# Designing a minibinder against an alpha-D-phosphohexomutase C-terminal domain-containing protein

The target was a eukaryotic alpha-D-phosphohexomutase C-terminal domain-containing protein.

Target sequence: MGWSVQKWNELYKDLPSRQVKVEVPDRTAVVTTSEETEALKPLGIQDAISAEIKKYQRGRAFIRPSGTEDVVRVYAEASTQEDADSLGDSVAQLVKSFLGSC

Starting minibinder: GSLTKKEIKEIKREFRKFLRRISKIFEKALKAGASMKEVKILRRFAALKFKNFIERLAKKFPYFNNEMIEILLKEFKKLMRKFEYEALAN

Folding the sequences together gives this model.
């Protein structure tokens, strides 16, 4: 088996992360899939999110509408807490831009 | 040397069983209202179990290699991301 100790440690590591709650006029405008963690609607939002992700080392982010409130939740992670915060805030701004703010 | 078709089929069968066991743990926790923080703790546990599973395969199959590990890892990570997504809605 050719994996180094460092490579296995990366598998266990919890990256810094950020969650953001975004109030929106209508959460049903966001349609996502759980298996892909991909936003199907509004059109173009997933491409925009993907572009923000690419700015950060080990960046990952996804959005999900709340089941109970007109809120869209953002999850982001990255190599540092500063980057995770920046990514999360950028994706939150995309949600506001595509759906409108309250 | 390389893995035979029969060996690959056996590895896939064992991996499906491993993923089912892991899924049951996460599904139970999520049904009980597990937070993202709790799901992350379970992910660390699942990652250790995945490492142990890979080590067992490496002992059993002399030609088990890094290419196969990466294939299995990709599917394992996909499952972990699914459960993180499900936790976010809570």
């Amino acid at each position: 088996m050719g994996w180094s100790v460092q490579k296995w440690n990366e598998l266990y590591k919890d990256l810094p992360s950020r969650q953001v709650k975004v109030e929106v006029p209508d959460r049903t405008a966001v349609v996502t899939t759980s298996e892909e963690t991909e936003a199907l609607k509004p059109l173009g939002i997933q491409d925009a999110i993907s572009a923000e992700i690419k700015k950060y080392q080990r960046g990952r982010a996804f959005i999900r509408p709340s089941g109970t409130e007109d809120v869209v939740r953002v999850y982001a992670e990255a190599s540092t807490q500063e980057d995770a915060d920046s990514l999360g805030d950028s994706v939150a701004q995309l949600v506001k831009s595509f759906l409108g703010s309250c | 040397g390389s893995l035979t078709k029969k060996e690959i089929k056996e590895i896939k069968r064992e991996f499906r069983k491993f993923l089912r066991r892991i899924s049951k743990i996460f599904e139970k926790a999520l049904k009980a209202g597990a937070s993202m923080k709790e799901v992350k703790i379970l992910r660390r546990f699942a990652a250790l179990k995945f490492k142990n599973f890979i080590e067992r395969l490496a002992k059993k199959f002399p030609y088990f290699n890094n290419e196969m590990i990466e294939i299995l890892l990709k599917e394992f990570k996909k499952l972990m991301r699914k459960f993180e997504y499900e936790a976010l809605a809570n």

All structures and binding outcomes here are computed predictions, untested by experiment.

## L48M, I54R and R81I

In the binder's second helix, Leu48 rested on the target's Tyr12, and Ile54 on its Met1 and Trp8. Arg81, in the third helix, grazed the target's Thr37 and Arg60.

If I had to sum up this candidate's predicted binding in a word, it would be worse. Binder Met48 found no lasting partner, Arg54 kept only the target's Trp8, and Ile81 stayed marginal. Thinner hydrophobic packing may explain why the starting design stayed ahead.

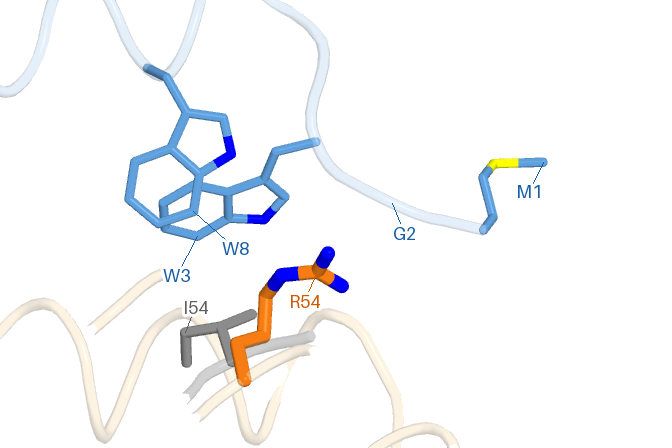
I54R near the target's Met1 and Trp8, with the old side chain in gray, the new one in orange and target residues in blue. Only one of the repeated predictions is pictured each time, with dashes for its possible hydrogen bonds; only those that persist from model to model count as bonds in the text.

## K51L, I54V and I69V

Binder Lys51 lay against the target's Trp8, Ile54 against Met1 and Trp8, and Ile69 against Met1 and Trp3.

Predicted binding after these mutations was, tentatively, about unchanged, and they were not kept. Binder Leu51 and Val69 preserved their contacts, while Val54 only brushed the target's Met1. Binder Lys82 also reached the target's Glu35. This patch seemed to tolerate modest hydrophobic substitutions.

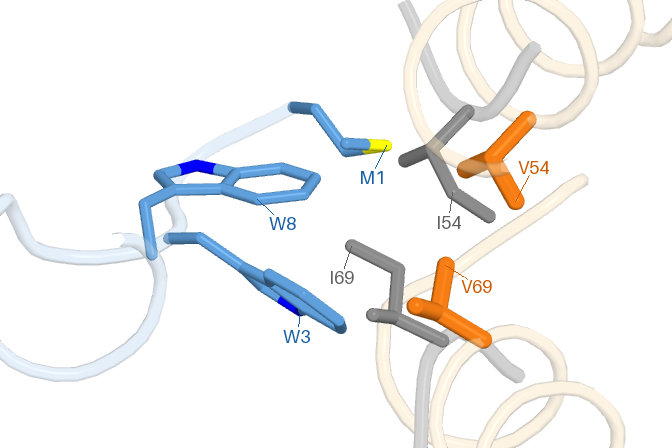
I69V and I54V beside the target's Met1, Trp3 and Trp8.

## A47I, L88F and A89S

Binder Ala47 faced the target's Leu11 and Tyr12. In the binder's tail, Leu88 sat among the target's Gln19, Phe62, Arg73 and Tyr75, and Ala89 touched Arg64.

Carrying these mutations, the binder was predicted to bind less well than the best design so far. All kept their partners, and Phe88 added the target's Val74. However, binder Ile54 left the target's Trp8, and binder Glu86 lost its backbone hydrogen bond to the target's Arg64. The extra bulk may have shifted the fit.

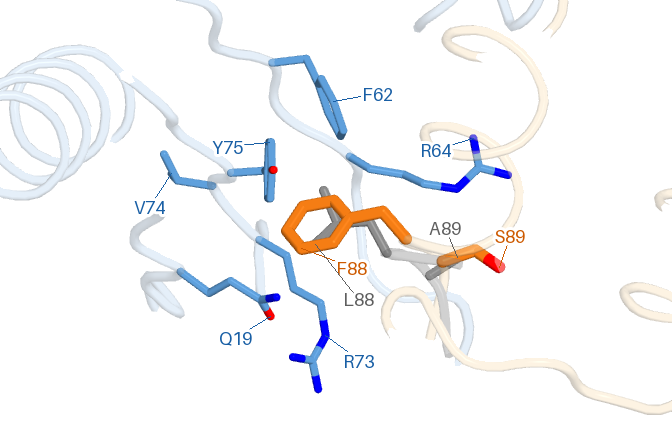
L88F and A89S with the target's Phe62, Arg64, Val74 and Tyr75.

## M36F and L42F

Both sites were in the binder's second helix, where Met36 leaned on the target's Tyr75 and Leu42 had no regular partner on the target.

When the pair was modeled, the complex was greatly destabilized, and no reliable binding arrangement emerged. A rigid ring at binder position 36 might crowd the target, or one at 42 might disturb the binder's own fold.

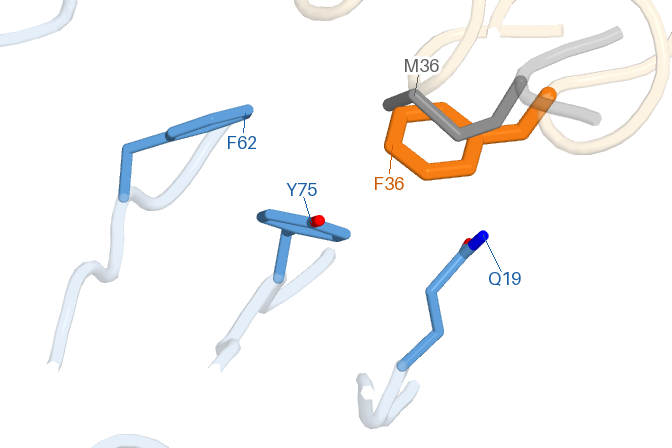
M36F near the target's Gln19, Phe62 and Tyr75.

## K40R, L48A and E70V

Binder Lys40 touched the target's Asp14, hydrogen-bonded to Tyr75 and formed a salt bridge with Glu77. Binder Leu48 contacted the target's Tyr12, and binder Glu70 paired with the target's Lys7.

With these mutations in place, predicted binding fell. Binder Arg40 traded the target's Glu77 for a salt bridge with Asp14, adding hydrogen bonds to Ser17 and the Leu15 backbone. Binder Ala48 still reached the target's Tyr12, but Val70 lost contact. The new bonds apparently did not repay the lost charge pairs.

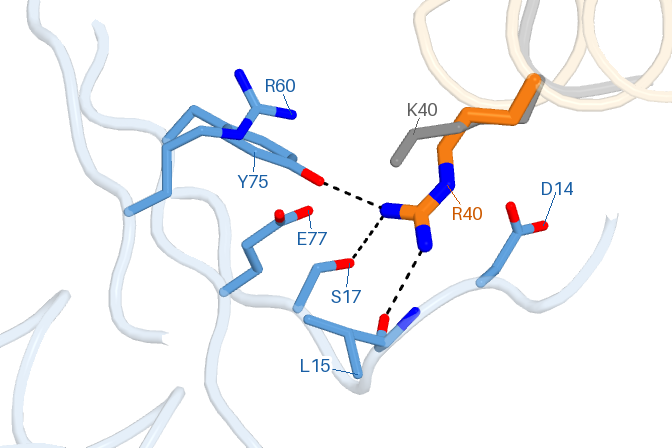
K40R among the target's Asp14, Leu15, Ser17, Tyr75 and Glu77.

## K40E, A47L and Y85V

Binder Lys40 paired with the target's Glu77, and Ala47 faced its Leu11 and Tyr12. Binder Tyr85 spread across the target's Thr32, Thr33, Ser34, Thr37, Phe62 and Arg64, hydrogen-bonding to Thr32 and, through backbone, to Arg64.

In short, the predicted binding was far worse, and the binder could not be placed with confidence. Glutamate would bring a negative charge near the target's Asp14 and Glu77, and valine could hardly fill a tyrosine's space. Either might have been enough.

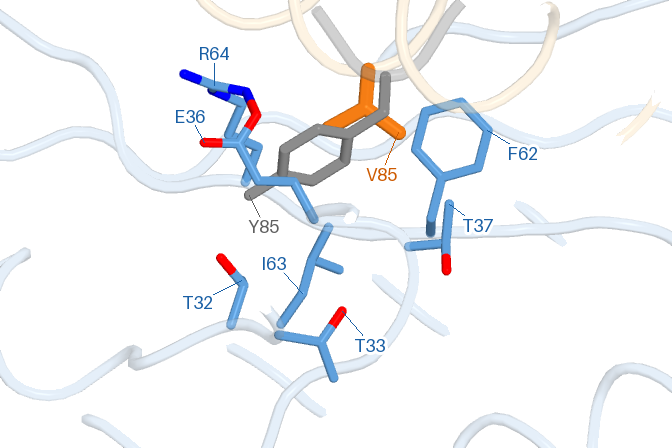
Y85V with the target's Thr32, Thr33, Thr37, Phe62 and Arg64.

## A47Y, K51G and E84K

Binder Ala47 and Lys51 lay along the target's helix, at Leu11 and Tyr12 and at Trp8, respectively. Binder Glu84 formed a salt bridge with the target's Arg60.

Predicted binding after these mutations was sharply reduced, with no trustworthy model of the complex. Glycine removes side-chain packing and tends to loosen a helix, while lysine would turn the attraction to the target's Arg60 into repulsion. Both are plausible causes.

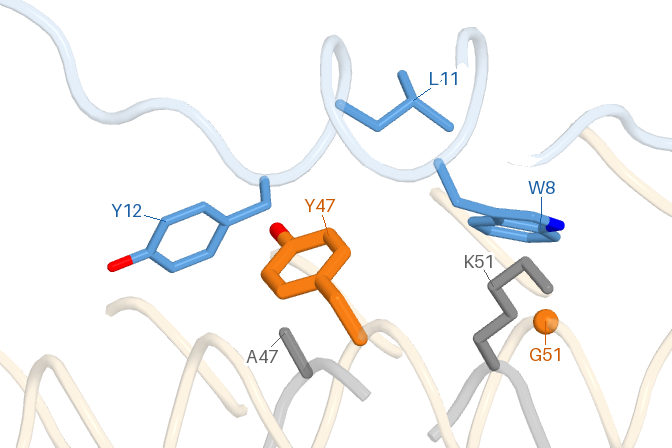
A47Y and K51G beside the target's Trp8, Leu11 and Tyr12.

## A47Y, N66D and L88F

Besides Ala47 at the target's Leu11 and Tyr12, this candidate changed binder Asn66, which hydrogen-bonded to the target's Gly2 backbone, and Leu88, which nestled by its Phe62 and Tyr75.

The resulting binder was impaired in predicted binding. The new residues kept the old contacts, so A47Y alone probably did not cause the previous collapse. Binder Phe88 again reached the target's Val74, but binder Lys40 lost its salt bridge to Glu77, and binder Tyr85 its packing against Thr32. Larger rings may have displaced these neighbors.

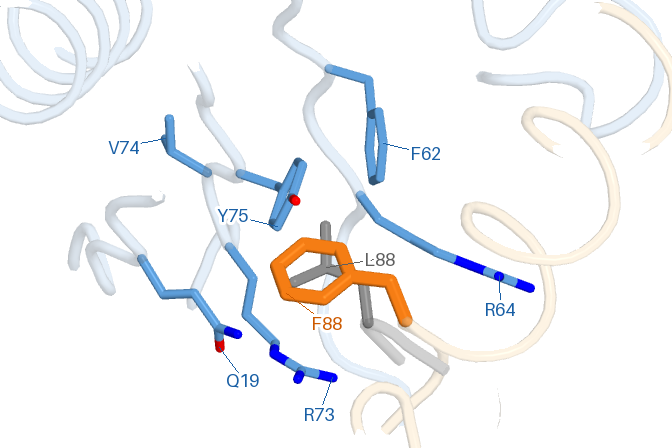
L88F among the target's Gln19, Phe62, Arg73, Val74 and Tyr75.

## G1S, E55L and F64L

Of these binder residues, only Glu55 consistently touched the target, at Met1. Gly1 began the chain, and Phe64 sat in a loop.

When the mutations were modeled, the complex was essentially unaffected, and the starting design was retained. Binder Leu55 still met the target's Met1, while Ser1 and Leu64 made no lasting contact. A greasier side chain seemed to offer little at this edge.

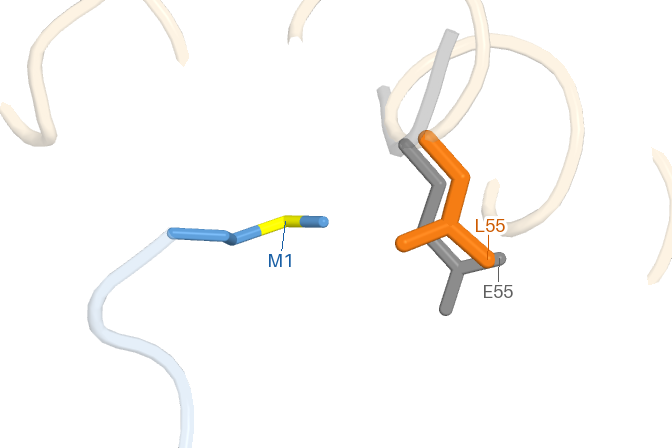
E55L next to the target's Met1.

## M36F, L42F and N66P

This candidate repeated the phenylalanines at binder Met36, which touched the target's Tyr75, and Leu42, which lay outside the interface. It also replaced binder Asn66, the partner of the target's Gly2 backbone.

With these in place, predicted binding fell steeply, again leaving no dependable arrangement. Proline lacks asparagine's hydrogen-bonding groups, but the phenylalanine pair had already caused a collapse, so its own effect was unreadable.

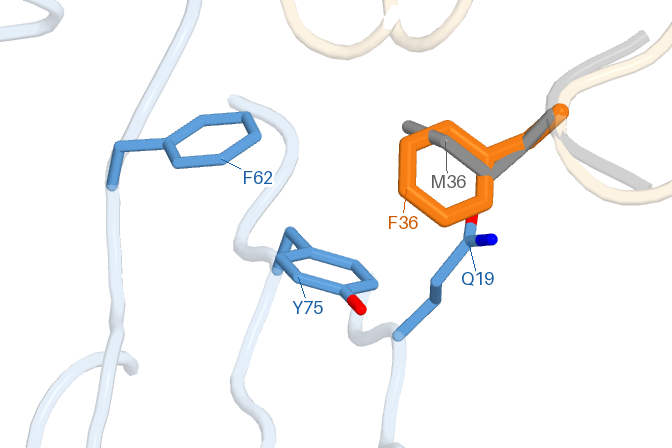
M36F with the target's Gln19, Phe62 and Tyr75.

## R44W and Y85M

Binder Arg44 formed a salt bridge with the target's Asp14, and binder Tyr85 filled the site around the target's Thr32, Phe62 and Arg64.

Summed up briefly, the prediction was much worse, with no convincing placement of the binder. Tryptophan cannot supply arginine's charge, and methionine has neither tyrosine's ring nor its hydroxyl. Both replacements of binder Tyr85 accompanied a collapse, suggesting an anchor, although neither was tested alone.

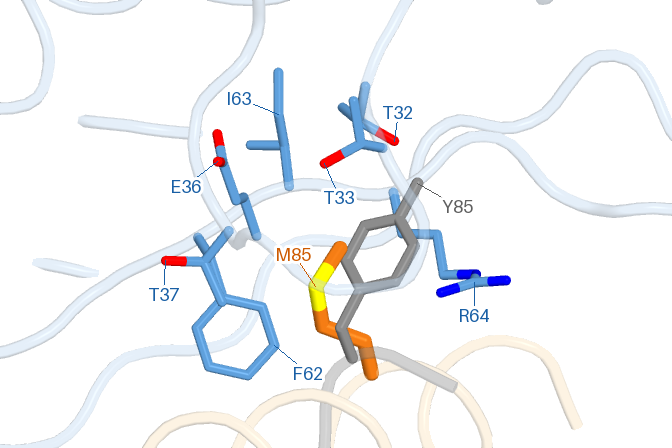
Y85M near the target's Thr32, Thr37, Phe62 and Arg64.

## M36L, K78D and R81Y

Binder Met36 rested on the target's Tyr75. Binder Lys78 skimmed the target's Glu35 and Glu36, and binder Arg81 its Thr37 and Arg60.

Predicted binding after these mutations was, tentatively, reduced. Binder Leu36 added the target's Gln19 and Tyr81 settled against its Arg60, but Asp78 made no lasting contact. Binder Tyr85 and Glu86 also lost their backbone hydrogen bonds to the target's Arg64. An aspartate near the target's glutamates may have pushed this helix out of position.

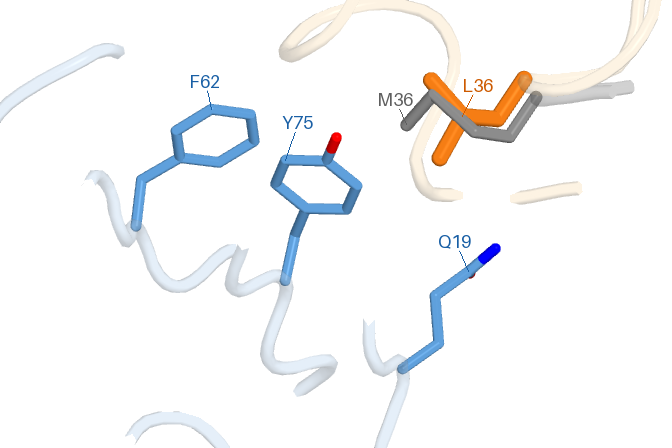
M36L beside the target's Gln19, Phe62 and Tyr75.

## K40E, L88F and A89T

Binder Lys40 bonded to the target's Tyr75 and Glu77. In the tail, Leu88 contacted the target's Phe62 and Tyr75 among others, and Ala89 its Arg64.

So mutated, the binder was severely impaired in predicted binding, and its position became uncertain. Earlier candidates with L88F had still docked, whereas both with K40E had not. That made the charge reversal the leading suspect, without clearing A89T.

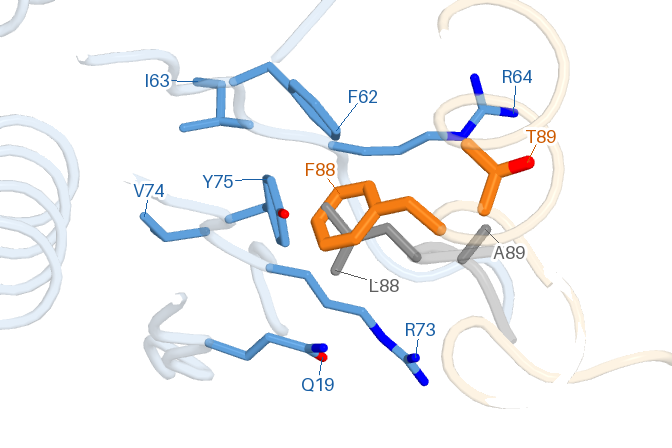
L88F and A89T with the target's Phe62, Arg64, Arg73 and Tyr75.

## I71K, L73A and R81H

In the binder's third helix, Ile71 had no consistent target contact, Leu73 pressed on the target's Trp3 and Leu11, and Arg81 lightly touched its Thr37 and Arg60.

When these were modeled, the complex was stabilized, and this became the best design so far. Binder Ala73 kept only the target's Trp3, but binder Phe76 and Lys77 took over at Leu11. Binder Arg43 gained a hydrogen bond to the target's Tyr12 backbone, His81 rested on its Arg60, and Lys71 stayed clear. Trimming position 73 may have let the helices settle closer, though no mutation was isolated.

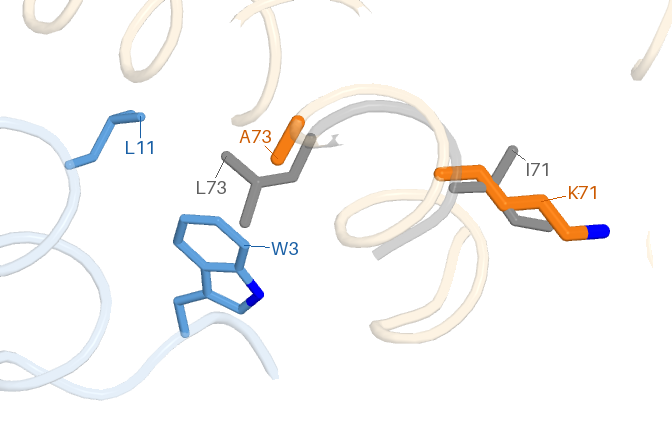
L73A and I71K with the target's Trp3 and Leu11.

## R43Y, E70V and K77E

In the updated binder, Arg43 hydrogen-bonded to the backbone of the target's Leu11, Tyr12 and Lys13 and paired with Asp14. Binder Glu70 bonded to the target's Trp3 and Lys7, and binder Lys77 lay on its Leu11.

With these mutations in place, predicted binding fell, and they were discarded. Binder Tyr43 and Val70 made only glancing contacts, Glu77 made no lasting ones, and Asn66 let go of the target's Gly2. Dismantling this polar network probably accounted for the loss.

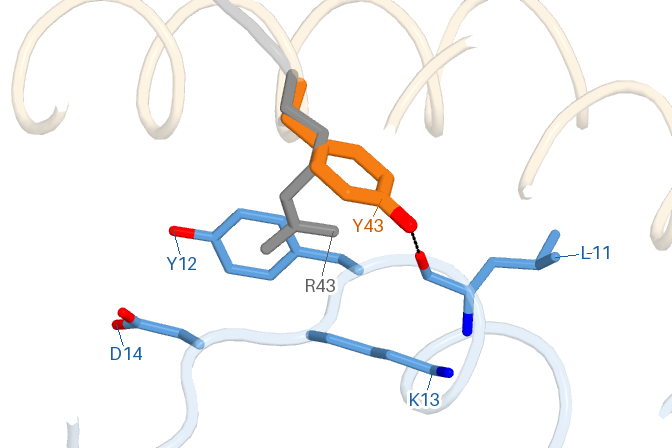
R43Y near the target's Leu11, Tyr12, Lys13 and Asp14.

## G1S, A47V and H81R

Binder Gly1 had no stable target partner, Ala47 faced the target's Leu11 and Tyr12, and His81, here returned to arginine, touched its Arg60.

My short verdict on predicted binding would be far better, and all three mutations were carried forward. Binder Val47 kept alanine's partners, while Arg44 and Leu48 gained packing against the target's Tyr12. Binder Arg81 lay against the target's Arg60 despite their like charges, and Ser1 remained uninvolved.

Valine may have filled a small space that isoleucine, leucine and tyrosine overfilled. Those were tried with other mutations and before L73A, however, so the size rule remained an inference.

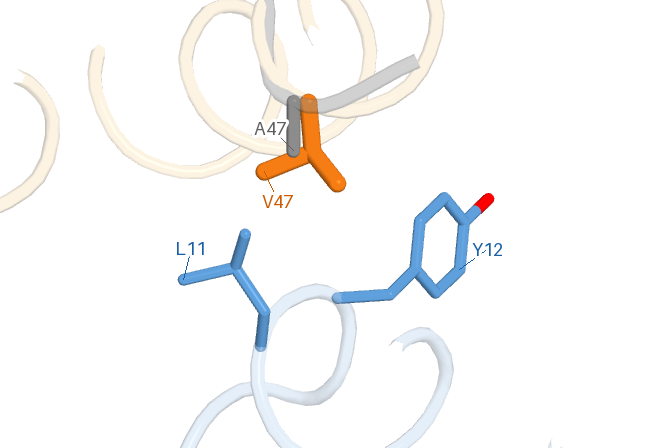
A47V against the target's Leu11 and Tyr12.

## F45K and N90D

Binder Phe45, in the second helix, made no sustained target contact. The binder's last residue, Asn90, just brushed the target's Thr68 and Arg73.

Predicted binding after these mutations was, tentatively, improved, and both were kept. Binder Asp90 lay against the target's Ser66, hydrogen-bonding to it and to the Gly67 backbone. Carboxylates accept such bonds well, so this may have pinned the tail. Binder Lys45 stayed out of the interface, though it could have helped indirectly.

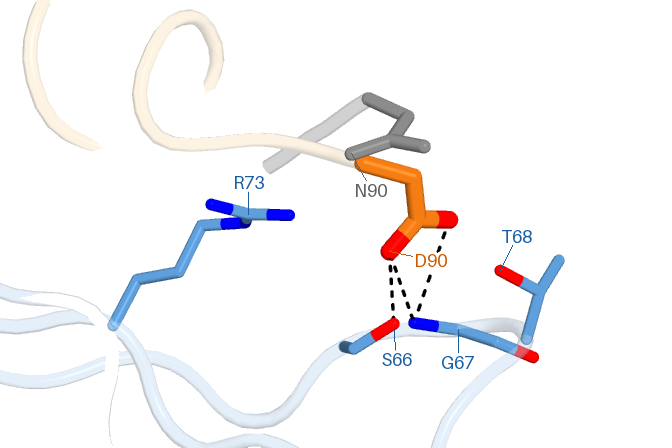
N90D by the target's Ser66, Gly67, Thr68 and Arg73.

## The final design

That last candidate was the best overall, carrying G1S, F45K, A47V, I71K, L73A and N90D. It had a confidently modeled interface and far better predicted binding than the starting design.

Final sequence: SSLTKKEIKEIKREFRKFLRRISKIFEKALKAGASMKEVKILRRKAVLKFKNFIERLAKKFPYFNNEMIEKLAKEFKKLMRKFEYEALAD

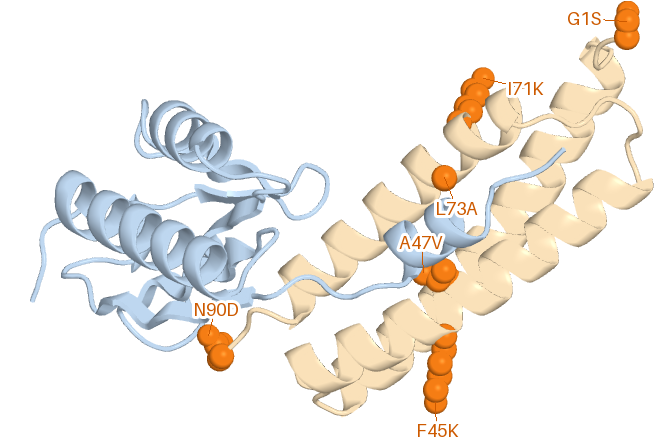
The final complex, with the target in pale blue, the binder in pale orange and side chains differing from the start as orange spheres.

## What this target wants from a binder

Along the target's Trp3, Trp8, Leu11 and Tyr12, the predictions favored closely fitted side chains: valine at binder position 47 and alanine at 73, supported by Leu48, Phe50, Ile54, Ile69 and Phe76.

They also favored complementary charges. Binder Lys40 paired with the target's Glu77, binder Arg43 and Arg44 with its Asp14, binder Glu70 with its Lys7, and binder Glu84 with its Arg60.

At the binder's far end, the favored arrangement was Tyr85 between the target's Thr32 and Arg64, Leu88 by its Phe62 and Tyr75, and Asp90 bonding to its Ser66 loop.

Mutations were always tested in groups, so individual credit is provisional. Still, the predictions argued against reversing charges at binder positions 40 and 84, replacing Arg43 or Tyr85, putting large side chains at 47 or phenylalanine at 88, and combining phenylalanines at 36 and 42.